Interviewer: One arginine stands out at this site, in a loop of the target, the co-chaperone p23 from the PACMAD clade of grasses. The binder is an antibody Fv.

The target sequence is: MIYAGWLCSPHPSTRWTQHSGFVFIVIEAPAAKDIKCILSPDGHFKFCAMGDDDLSYELDLELFDAINLEESKLTVGPRHITYLIKMADPKWWKRLLKEEGKPPAFLKIDSVSLS

The starting design is: VH: EVKLHQSGAELVNPGASVKISCKAPGYNFLAYYIEWVKQRPGHGLEWIGEILPVIGSTNYNEKFKDKATFTADTSSNTAYMQLSSLTSDDSAVYYCAKDDIKYWGQGTTVTVSS VL: DIELTQSPSSMYASLGERVTITCKASQDNSRYFNWFQQKPGKSPKTLIYHIDQLMDGVPSRFSGSGSGQDYSLIISSLEFEDMGIYYCLQSSRYSDTFGGGTKLELK

The two are predicted to dock like this:
Amino acid sequence: MIYAGWLCSPHPSTRWTQHSGFVFIVIEAPAAKDIKCILSPDGHFKFCAMGDDDLSYELDLELFDAINLEESKLTVGPRHITYLIKMADPKWWKRLLKEEGKPPAFLKIDSVSLS
Amino acid sequence: EVKLHQSGAELVNPGASVKISCKAPGYNFLAYYIEWVKQRPGHGLEWIGEILPVIGSTNYNEKFKDKATFTADTSSNTAYMQLSSLTSDDSAVYYCAKDDIKYWGQGTTVTVSS
Amino acid sequence: DIELTQSPSSMYASLGERVTITCKASQDNSRYFNWFQQKPGKSPKTLIYHIDQLMDGVPSRFSGSGSGQDYSLIISSLEFEDMGIYYCLQSSRYSDTFGGGTKLELK
């Protein structure tokens, strides 16, 4: 859904890592409200929220592979939002996104946690 | 069960360091910020800071940035707080908490001998 | 940092009485606002999170409300087990801060 009238629609700074068949997505959306988060089993992830600074944040990502929605959990905090995502087929993901090439600038890889 | 288990009480000398542990089972522990809180009579409760164990991201209260250091061990689901250069002002009960301080550990009493 | 001013600092109340504890923030706050109880020698126990959400196992006589700078914890009918110290807590984009506490004693 396209939100008409958004003055600025920045993509929030987003970090990711993987561990033991899970993908962790960390979204920097401090004091987010009106959160809508949709994760589909085929790996389509949509996120929309209103920030404390009247900015709207959104993400629309096609993840590398399918996920298990029932074993995945969204955690909302005052400074970050973390999505613990269970891979449908646990394996090492060489990238977060299905599309090859340079990731969007807002998407940061946490190389320290790649294990 | 959402239980945070902290390491036991510490009696330490001035100038020493102490390391307090905070543990909970499950991969949910990795995905939550672990908050650290100091409590002593007459000073109320003070937020020391937080760590997100899965990526090692930390935020410190400026007041404690030269006193406390957070680490985590993802293989053991354990977060740590090290307090350095201990003085009598560091004698307190220290808590870990998670999920926006909804769940509290049992506390760890640190006593710095004078 | 958002400063929390909690009132009263202590109070006496009778069984069955409605008790209201207030907490005033130094600036507008988000919905990340909690209330917790601490009994002597025990660790804190969160009662209310996100302004008005009851933690599991907390009696329905507890409720929370507020917006902007003004927040309240209400005990609709005081029970003997409700004695202890009550604290408010806010979590902002910058830090977490705590109220000074309200000691609740039976009259």
């Amino acid at each position: 859904m396209i939100y008409a009238g958004w003055l600025c629609s920045p993509h929030p700074s987003t970090r990711w890592t993987q561990h033991s068949g899970f993908v962790f997505i960390v979204i920097e959306a401090p004091a987010a409200k009106d959160i809508k988060c949709i994760l589909s089993p085929d790996g389509h992830f949509k996120f929309c929220a209103m920030g404390d600074d009247d900015l709207s944040y959104e993400l629309d990502l096609e993840l590398f592979d399918a996920i298990n929605l029932e074993e995945s959990k969204l955690t909302v905090g005052p400074r970050h939002i973390t999505y613990l995502i269970k891979m449908a087929d646990p394996k090492w993901w060489k990238r977060l996104l299905k599309e090859e090439g340079k990731p969007p600038a807002f998407l940061k890889i946490d190389s320290v946690s790649l294990s | 069960e959402v239980k945070l288990h902290q390491s036991g009480a510490e009696l330490v000398n001035p100038g020493a360091s102490v390391k307090i542990s905070c543990k909970a089972p499950g991969y949910n522990f990795l995905a939550y910020y672990i908050e650290w809180v100091k409590q002593r009579p007459g000073h109320g409760l003070e937020w020391i800071g937080e760590i997100l164990p899965v990526i090692g991201s930390t935020n410190y209260n400026e007041k404690f940035k030269d006193k406390a250091t957070f680490t985590a061990d993802t293989s053991s689901n354990t977060a740590y707080m090290q307090l350095s250069s201990l003085t009598s002002d560091d004698s307190a009960v220290y808590y870990c908490a998670k999920d926006d301080i909804k769940y509290w550990g049992q506390g760890t009493t640190v006593t710095v001998s004078s | 940092d958002i400063e929390l001013t909690q009132s009263p600092s202590s109070m006496y109340a009778s069984l069955g009485e409605r008790v209201t504890i207030t907490c005033k923030a130094s600036q507008d706050n988000s919905r990340y606002f909690n209330w917790f109880q601490q009994k002597p020698g025990k660790s804190p126990k969160t009662l209310i999170y996100h302004i008005d959400q009851l933690m599991d196992g907390v009696p329905s006589r507890f409720s929370g409300s507020g917006s902007g700078q003004d927040y309240s914890l209400i005990i609709s009918s005081l029970e003997f087990e409700d004695m202890g110290i009550y604290y408010c807590l806010q979590s902002s984009r910058y830090s977490d801060t705590f109220g000074g506490g309200t000691k609740l004693e039976l009259k």

How does it meet that arginine?

Designer: With acids. Arg79 forms salt bridges with HC Glu35, HC Glu50 and LC Asp96. Nearby, heavy-chain loops lie across strands bearing Phe22, Phe24 and Val26. HC and LC mark the binder's heavy and light chains, unlabelled residues are the target's, and numbering is sequential along each chain. All structures and binding effects here come from computation, not measurement.

Interviewer: Each step is compared with the reference, the best design so far. What is the verdict on HC Ser57 to Thr with LC Ser95 to Thr?

Designer: Neutral, by prediction. HC Ser57 only grazes Arg15, and threonine adds just a brush with Asp110. LC position 95 stays at the fringe of Arg79. The extra methyl groups find little to do, and the reference stands.

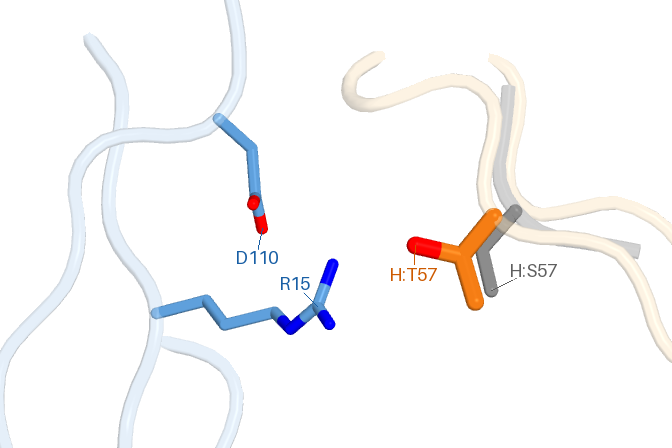
HC Ser57 to Thr near Arg15 and Asp110, with the old side chain gray, the new one orange and target residues blue. Each close-up shows one of several predicted models, with close polar atoms joined by dashes; the text counts only contacts that most of the models share.

Interviewer: What consequence does HC Ile55 to Val have for binding?

Designer: Essentially none is predicted. Isoleucine rests against Arg15, Thr17, Val26 and Asp110, while the shorter valine keeps only Asp110. The lost packing seems to matter little, but nothing is gained, so isoleucine stays.

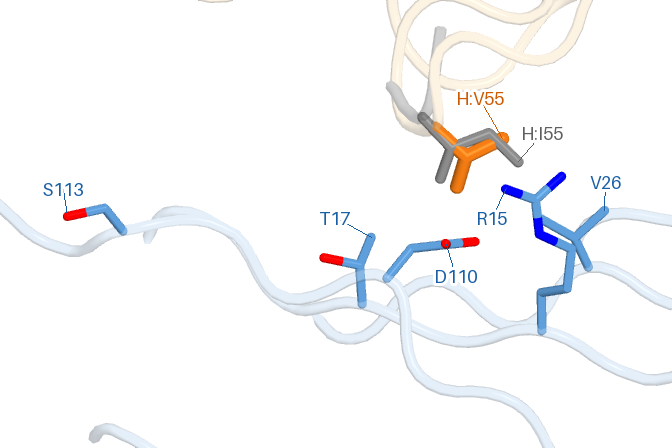
HC Ile55 to Val, with Arg15, Thr17, Val26, Asp110 and Ser113.

Interviewer: With LC Ser30 to Pro and LC Tyr94 to Pro, is the variant a weaker or stronger partner?

Designer: Weaker, it is predicted, and the complex can no longer be modelled with confidence. The serine has no steady contact and the tyrosine only skims Arg79. Proline restricts the backbone and might distort either loop, but that is a guess. Both are dropped.

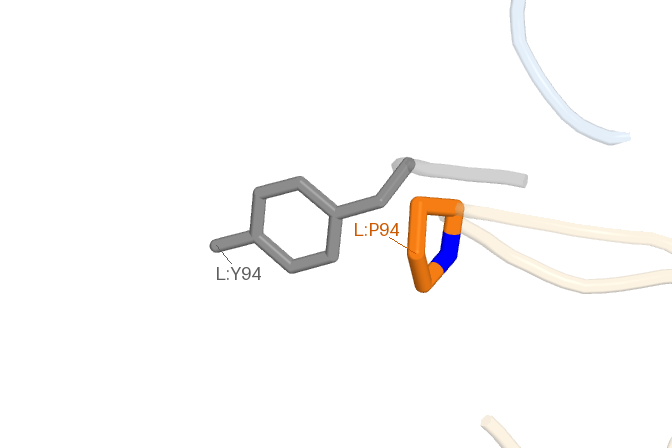
LC Tyr94 to Pro, with no target residue close enough to draw.

Interviewer: Does HC Tyr33 to Phe make a better or a worse binder?

Designer: Neither; predicted binding stays comparable. Tyrosine both stacks against His80 and hydrogen bonds to it, and phenylalanine retains only the packing. The hydroxyl looks dispensable, and the reference is unchanged.

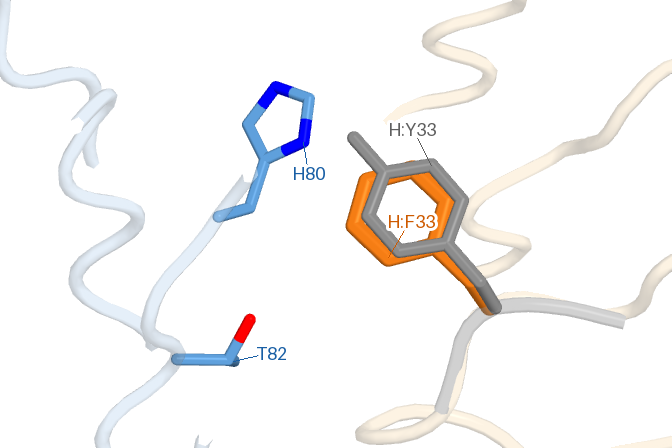
HC Tyr33 to Phe beside His80 and Thr82.

Interviewer: Is HC Tyr33 to Asp a gain-of-affinity mutation?

Designer: Yes, predicted affinity improves. Aspartate gives up the ring's packing but still hydrogen bonds to His80, and HC Leu52 now settles against that histidine. A short carboxylate may be a better partner for it while leaving room for the leucine. This becomes the reference.

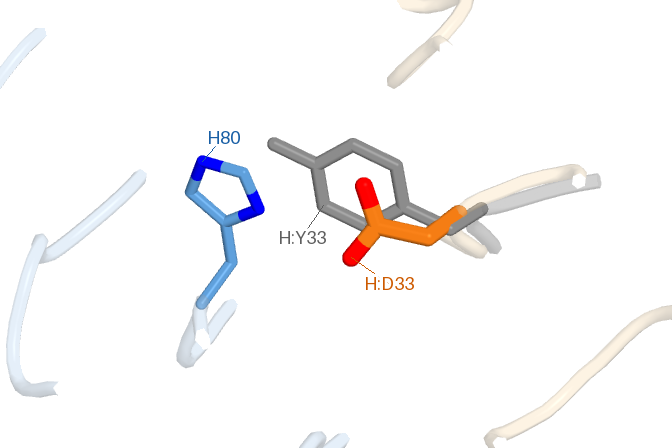
HC Tyr33 to Asp beside His80.

Interviewer: Your verdict on HC Ser57 to Asp with LC Tyr94 to Arg?

Designer: Beneficial, in the prediction. Where serine merely brushes Arg15 and His80, aspartate forms a salt bridge with Arg15, though it also approaches the like-charged Glu28. LC Arg94 remains marginal to Arg79, while LC Ser95 gains a backbone hydrogen bond to it. The salt bridge is a plausible cause, but the mutations arrive together, and both are carried forward.

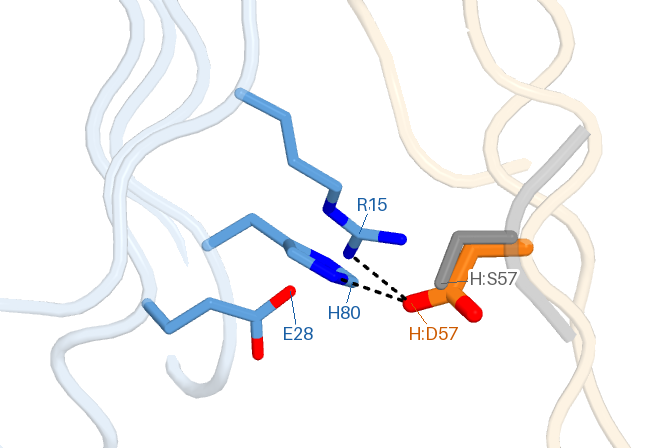
HC Ser57 to Asp among Arg15, Glu28 and His80.

Interviewer: What does HC Asn28 to Ile do to binding?

Designer: Binding is predicted to become stronger. Asparagine hardly reaches Lys73 and Leu84; isoleucine packs against both and against Thr75. HC Tyr27 also picks up a hydrogen bond to Ser20. A leucine, a threonine methyl and a lysine's carbon stem offer a greasy surface, which probably suits isoleucine better than an amide. It joins the reference.

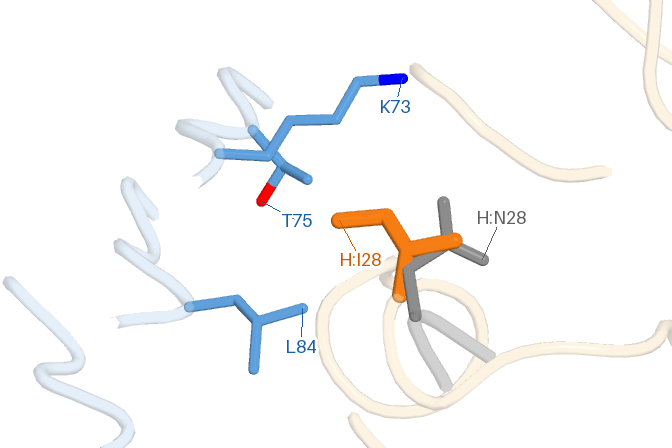
HC Asn28 to Ile, with Lys73, Thr75 and Leu84.

Interviewer: Do HC Tyr27 to Val and HC Asp57 to Ala give a weaker or stronger partner?

Designer: Apparently neither, as modelled. Valine keeps Phe22 and Leu84 and adds Phe24, but leaves His19 and Ser20, hydrogen bond included. HC Ile28 slips off Thr75. Alanine loses the Arg15 salt bridge, along with the close approach to Glu28. A gain and a loss could be cancelling, or both effects could be small. The reference holds.

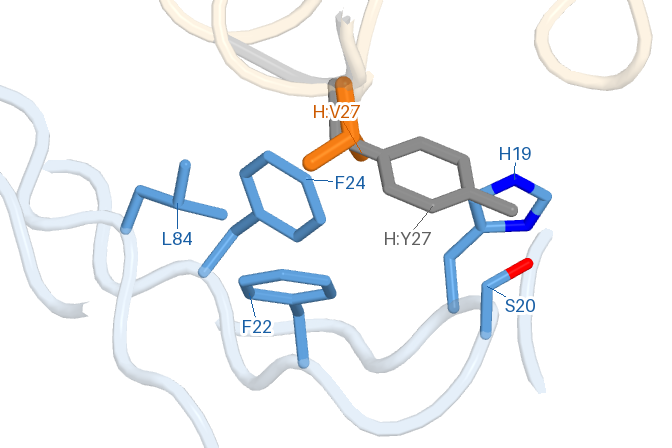
HC Tyr27 to Val, with His19, Ser20, Phe22, Phe24 and Leu84.

Interviewer: Would HC Glu35 to Trp with HC Ile55 to Tyr make the binder better or worse?

Designer: Far worse, by prediction. Tryptophan forfeits the salt bridge to Arg79 and only grazes it and Pro78. Tyrosine preserves the packing on Arg15, Val26 and Asp110 and adds a hydrogen bond to the Trp16 backbone. Contacts shift elsewhere too: HC Asp99 engages Lys73 and Thr75, while HC Ile28 loses both. I suspect the bulky ring replacing an acid, though the pair isn't separated. Neither is kept.

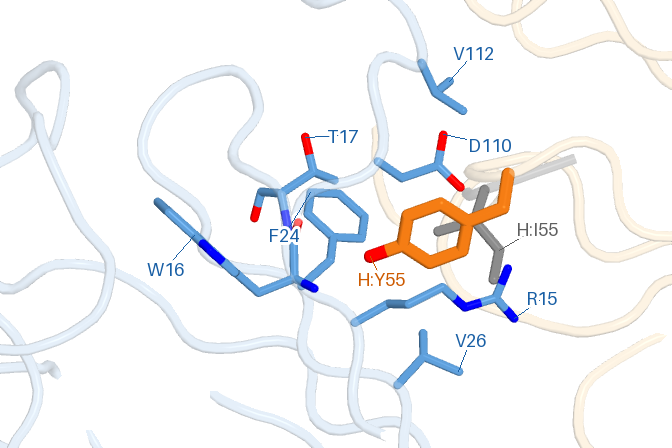
HC Ile55 to Tyr, with Arg15, Trp16, Thr17, Phe24, Val26, Asp110 and Val112.

Interviewer: Does LC Ser91 to Pro gain affinity?

Designer: No, it reduces predicted affinity. Serine sits snugly against Pro78, whereas proline makes only glancing contact with Pro78 and Arg79. LC Arg31 gains packing on Lys33, evidently without compensating. The rigid ring may spoil the fit between the loops, so serine stays.

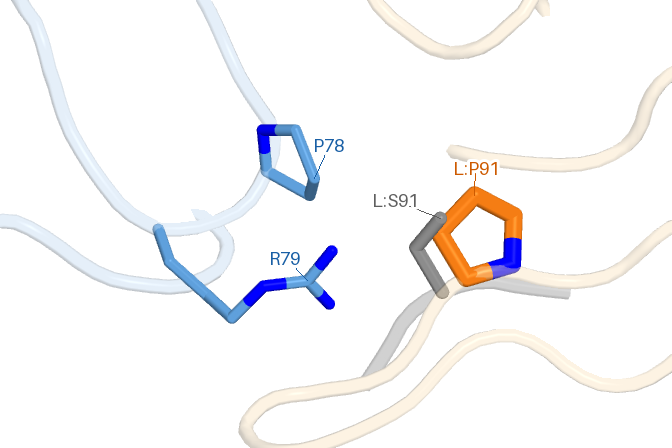
LC Ser91 to Pro near Pro78 and Arg79.

Interviewer: And the verdict on HC Tyr27 to Phe with HC Leu52 to Val?

Designer: Detrimental, as computed. Phenylalanine trades Ser20 and its hydrogen bond for contact with Phe24. Valine still touches His80 but, unlike leucine, misses Val26. HC Ile28 also loses Thr75, and HC Asp33 its packing on His80. Shortening the leucine may leave a gap, although either mutation could be responsible. The reference remains.

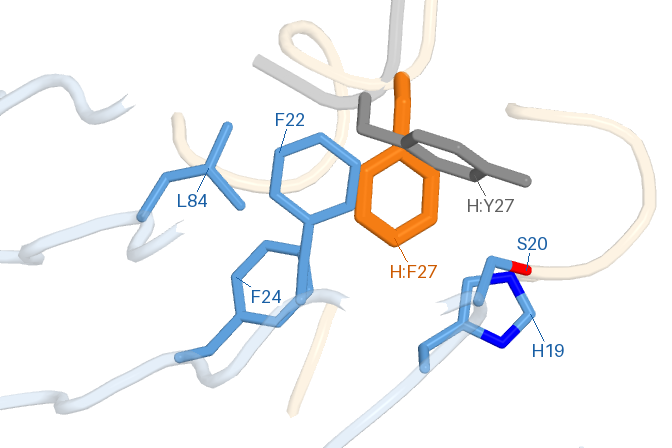
HC Tyr27 to Phe, with His19, Ser20, Phe22, Phe24 and Leu84.

Interviewer: What follows for binding from HC Leu30 to Met?

Designer: It becomes weaker in the prediction. Leucine lies against Phe24, and methionine finds no lasting contact. Both are hydrophobic, so shape probably matters: a branched side chain may sit on the ring more steadily than a long, flexible one. Leucine is retained.

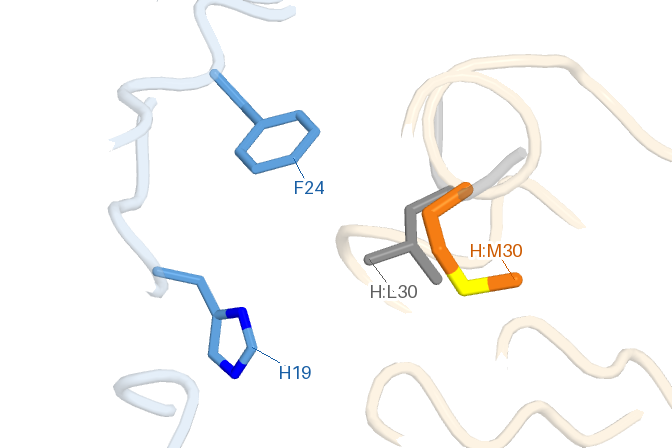
HC Leu30 to Met near His19 and Phe24.

Interviewer: Is the variant with HC Tyr27 to Val and LC Ser30 to Met a weaker or stronger partner?

Designer: Stronger, the prediction suggests. Valine again exchanges His19 and Ser20 for Phe24, keeping Phe22 and Leu84, and HC Ile28 again leaves Thr75. LC position 30 has no steady contact before or after. Its neighbour LC Arg31, however, now packs against Ala31 and hydrogen bonds to its backbone, while nearing the like-charged Lys33. Valine may help now that HC Asp57 is present, or methionine may act indirectly. Neither is tested alone, and both enter the reference.

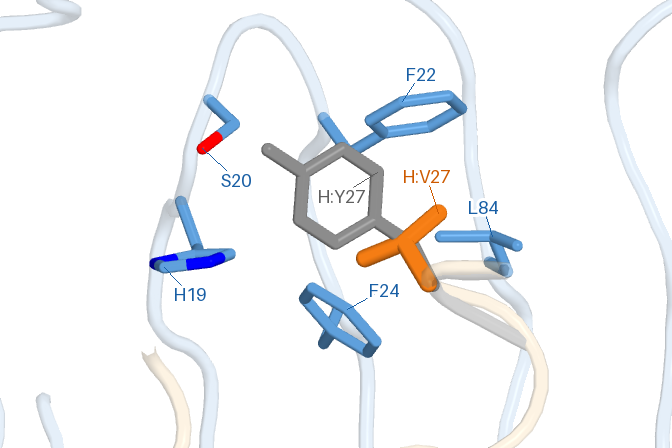
HC Tyr27 to Val, shown against His19, Ser20, Phe22, Phe24 and Leu84.

Interviewer: Do HC Leu52 to Ile and LC Tyr32 to Phe make it a better or a worse binder?

Designer: A worse one, as modelled. Isoleucine keeps His80 but misses Val26, just as valine does there. LC Phe32 loses tyrosine's hydrogen bond to the Ala32 backbone and shifts toward Val76 and Gly77, still touching Ala31 and Pro78. HC Ala31 also loses Thr82, and HC Asp57 a hydrogen bond to His80. Either mutation could account for the decline, and both are set aside.

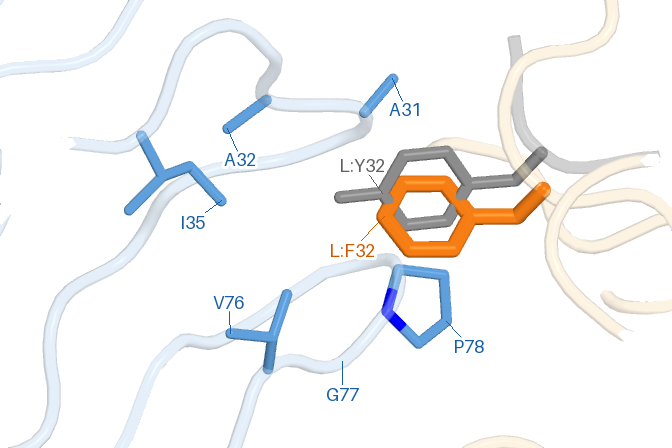
LC Tyr32 to Phe, with Ala31, Ala32, Ile35, Val76, Gly77 and Pro78.

Interviewer: Is affinity gained with HC Glu35 to Lys and LC Asp96 to Gln?

Designer: No, predicted affinity falls steeply. Both acids bridge to Arg79, and neither replacement holds any steady contact. Glutamine removes a negative charge and lysine reverses one, which should make the pocket less hospitable to arginine. Arg79 pairs with HC Asp33 and HC Asp57 instead, and HC Asp33 loses its hydrogen bond to His80. Those substitute bridges apparently don't make up the loss, so the original acids stay.

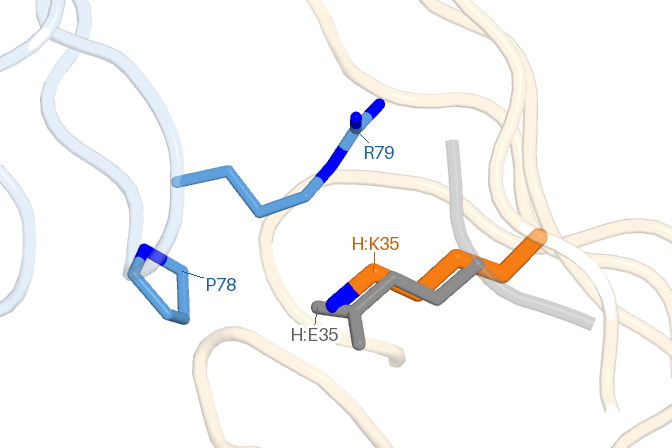
HC Glu35 to Lys near Pro78 and Arg79.

Interviewer: What is the verdict on LC Ser95 to His?

Designer: Predicted to be neutral. Serine has a backbone hydrogen bond to Arg79, while histidine barely reaches that residue. As with threonine earlier, the position seems tolerant. The reference is unchanged.

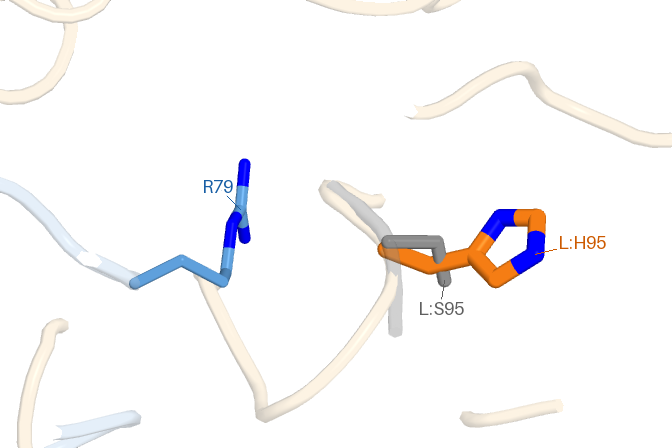
LC Ser95 to His beside Arg79.

Interviewer: Which design comes out best overall?

Designer: The one carrying HC Tyr27 to Val, HC Asn28 to Ile, HC Tyr33 to Asp, HC Ser57 to Asp, LC Ser30 to Met and LC Tyr94 to Arg. It is predicted to bind far better than the start, with a confidently modelled interface.

Its sequence is: VH: EVKLHQSGAELVNPGASVKISCKAPGVIFLAYDIEWVKQRPGHGLEWIGEILPVIGDTNYNEKFKDKATFTADTSSNTAYMQLSSLTSDDSAVYYCAKDDIKYWGQGTTVTVSS VL: DIELTQSPSSMYASLGERVTITCKASQDNMRYFNWFQQKPGKSPKTLIYHIDQLMDGVPSRFSGSGSGQDYSLIISSLEFEDMGIYYCLQSSRRSDTFGGGTKLELK

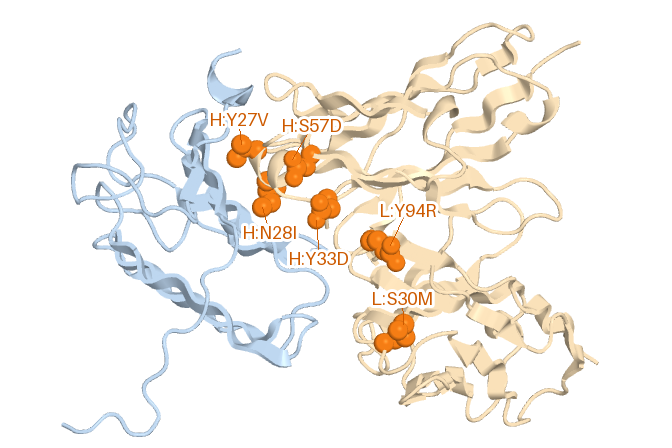
The whole final complex, with the target pale blue, the binder pale orange and side chains that differ from the start as orange spheres.

Interviewer: So what does this target want from a binder?

Designer: The predictions favor an acidic pocket for Arg79, built from HC Glu35, HC Glu50 and LC Asp96. Both steps that replace HC Glu35 fare far worse, though each carries another mutation. They also favor aspartate at HC 33 for His80 and, less certainly, at HC 57 for Arg15.

On the strands, they favor branched hydrophobic side chains: HC Ile28 against Lys73 and Leu84, and HC Leu30 against Phe24. Paired mutations lend weaker support to HC Val27 on Phe22 and Phe24, and to HC Leu52 spanning Val26 and His80. On the target's loops, they favor a small LC Ser91 against Pro78 and probably LC Tyr32, with its hydrogen bond to Ala32.

HC 55 tolerates valine and LC 95 accepts threonine or histidine, without predicted gain. The things to avoid appear to be bulk or positive charge in the Arg79 pocket, prolines at the light-chain loop positions tried, and hydrophobic swaps that lose touch with Phe24 or shorten the reach of HC 52.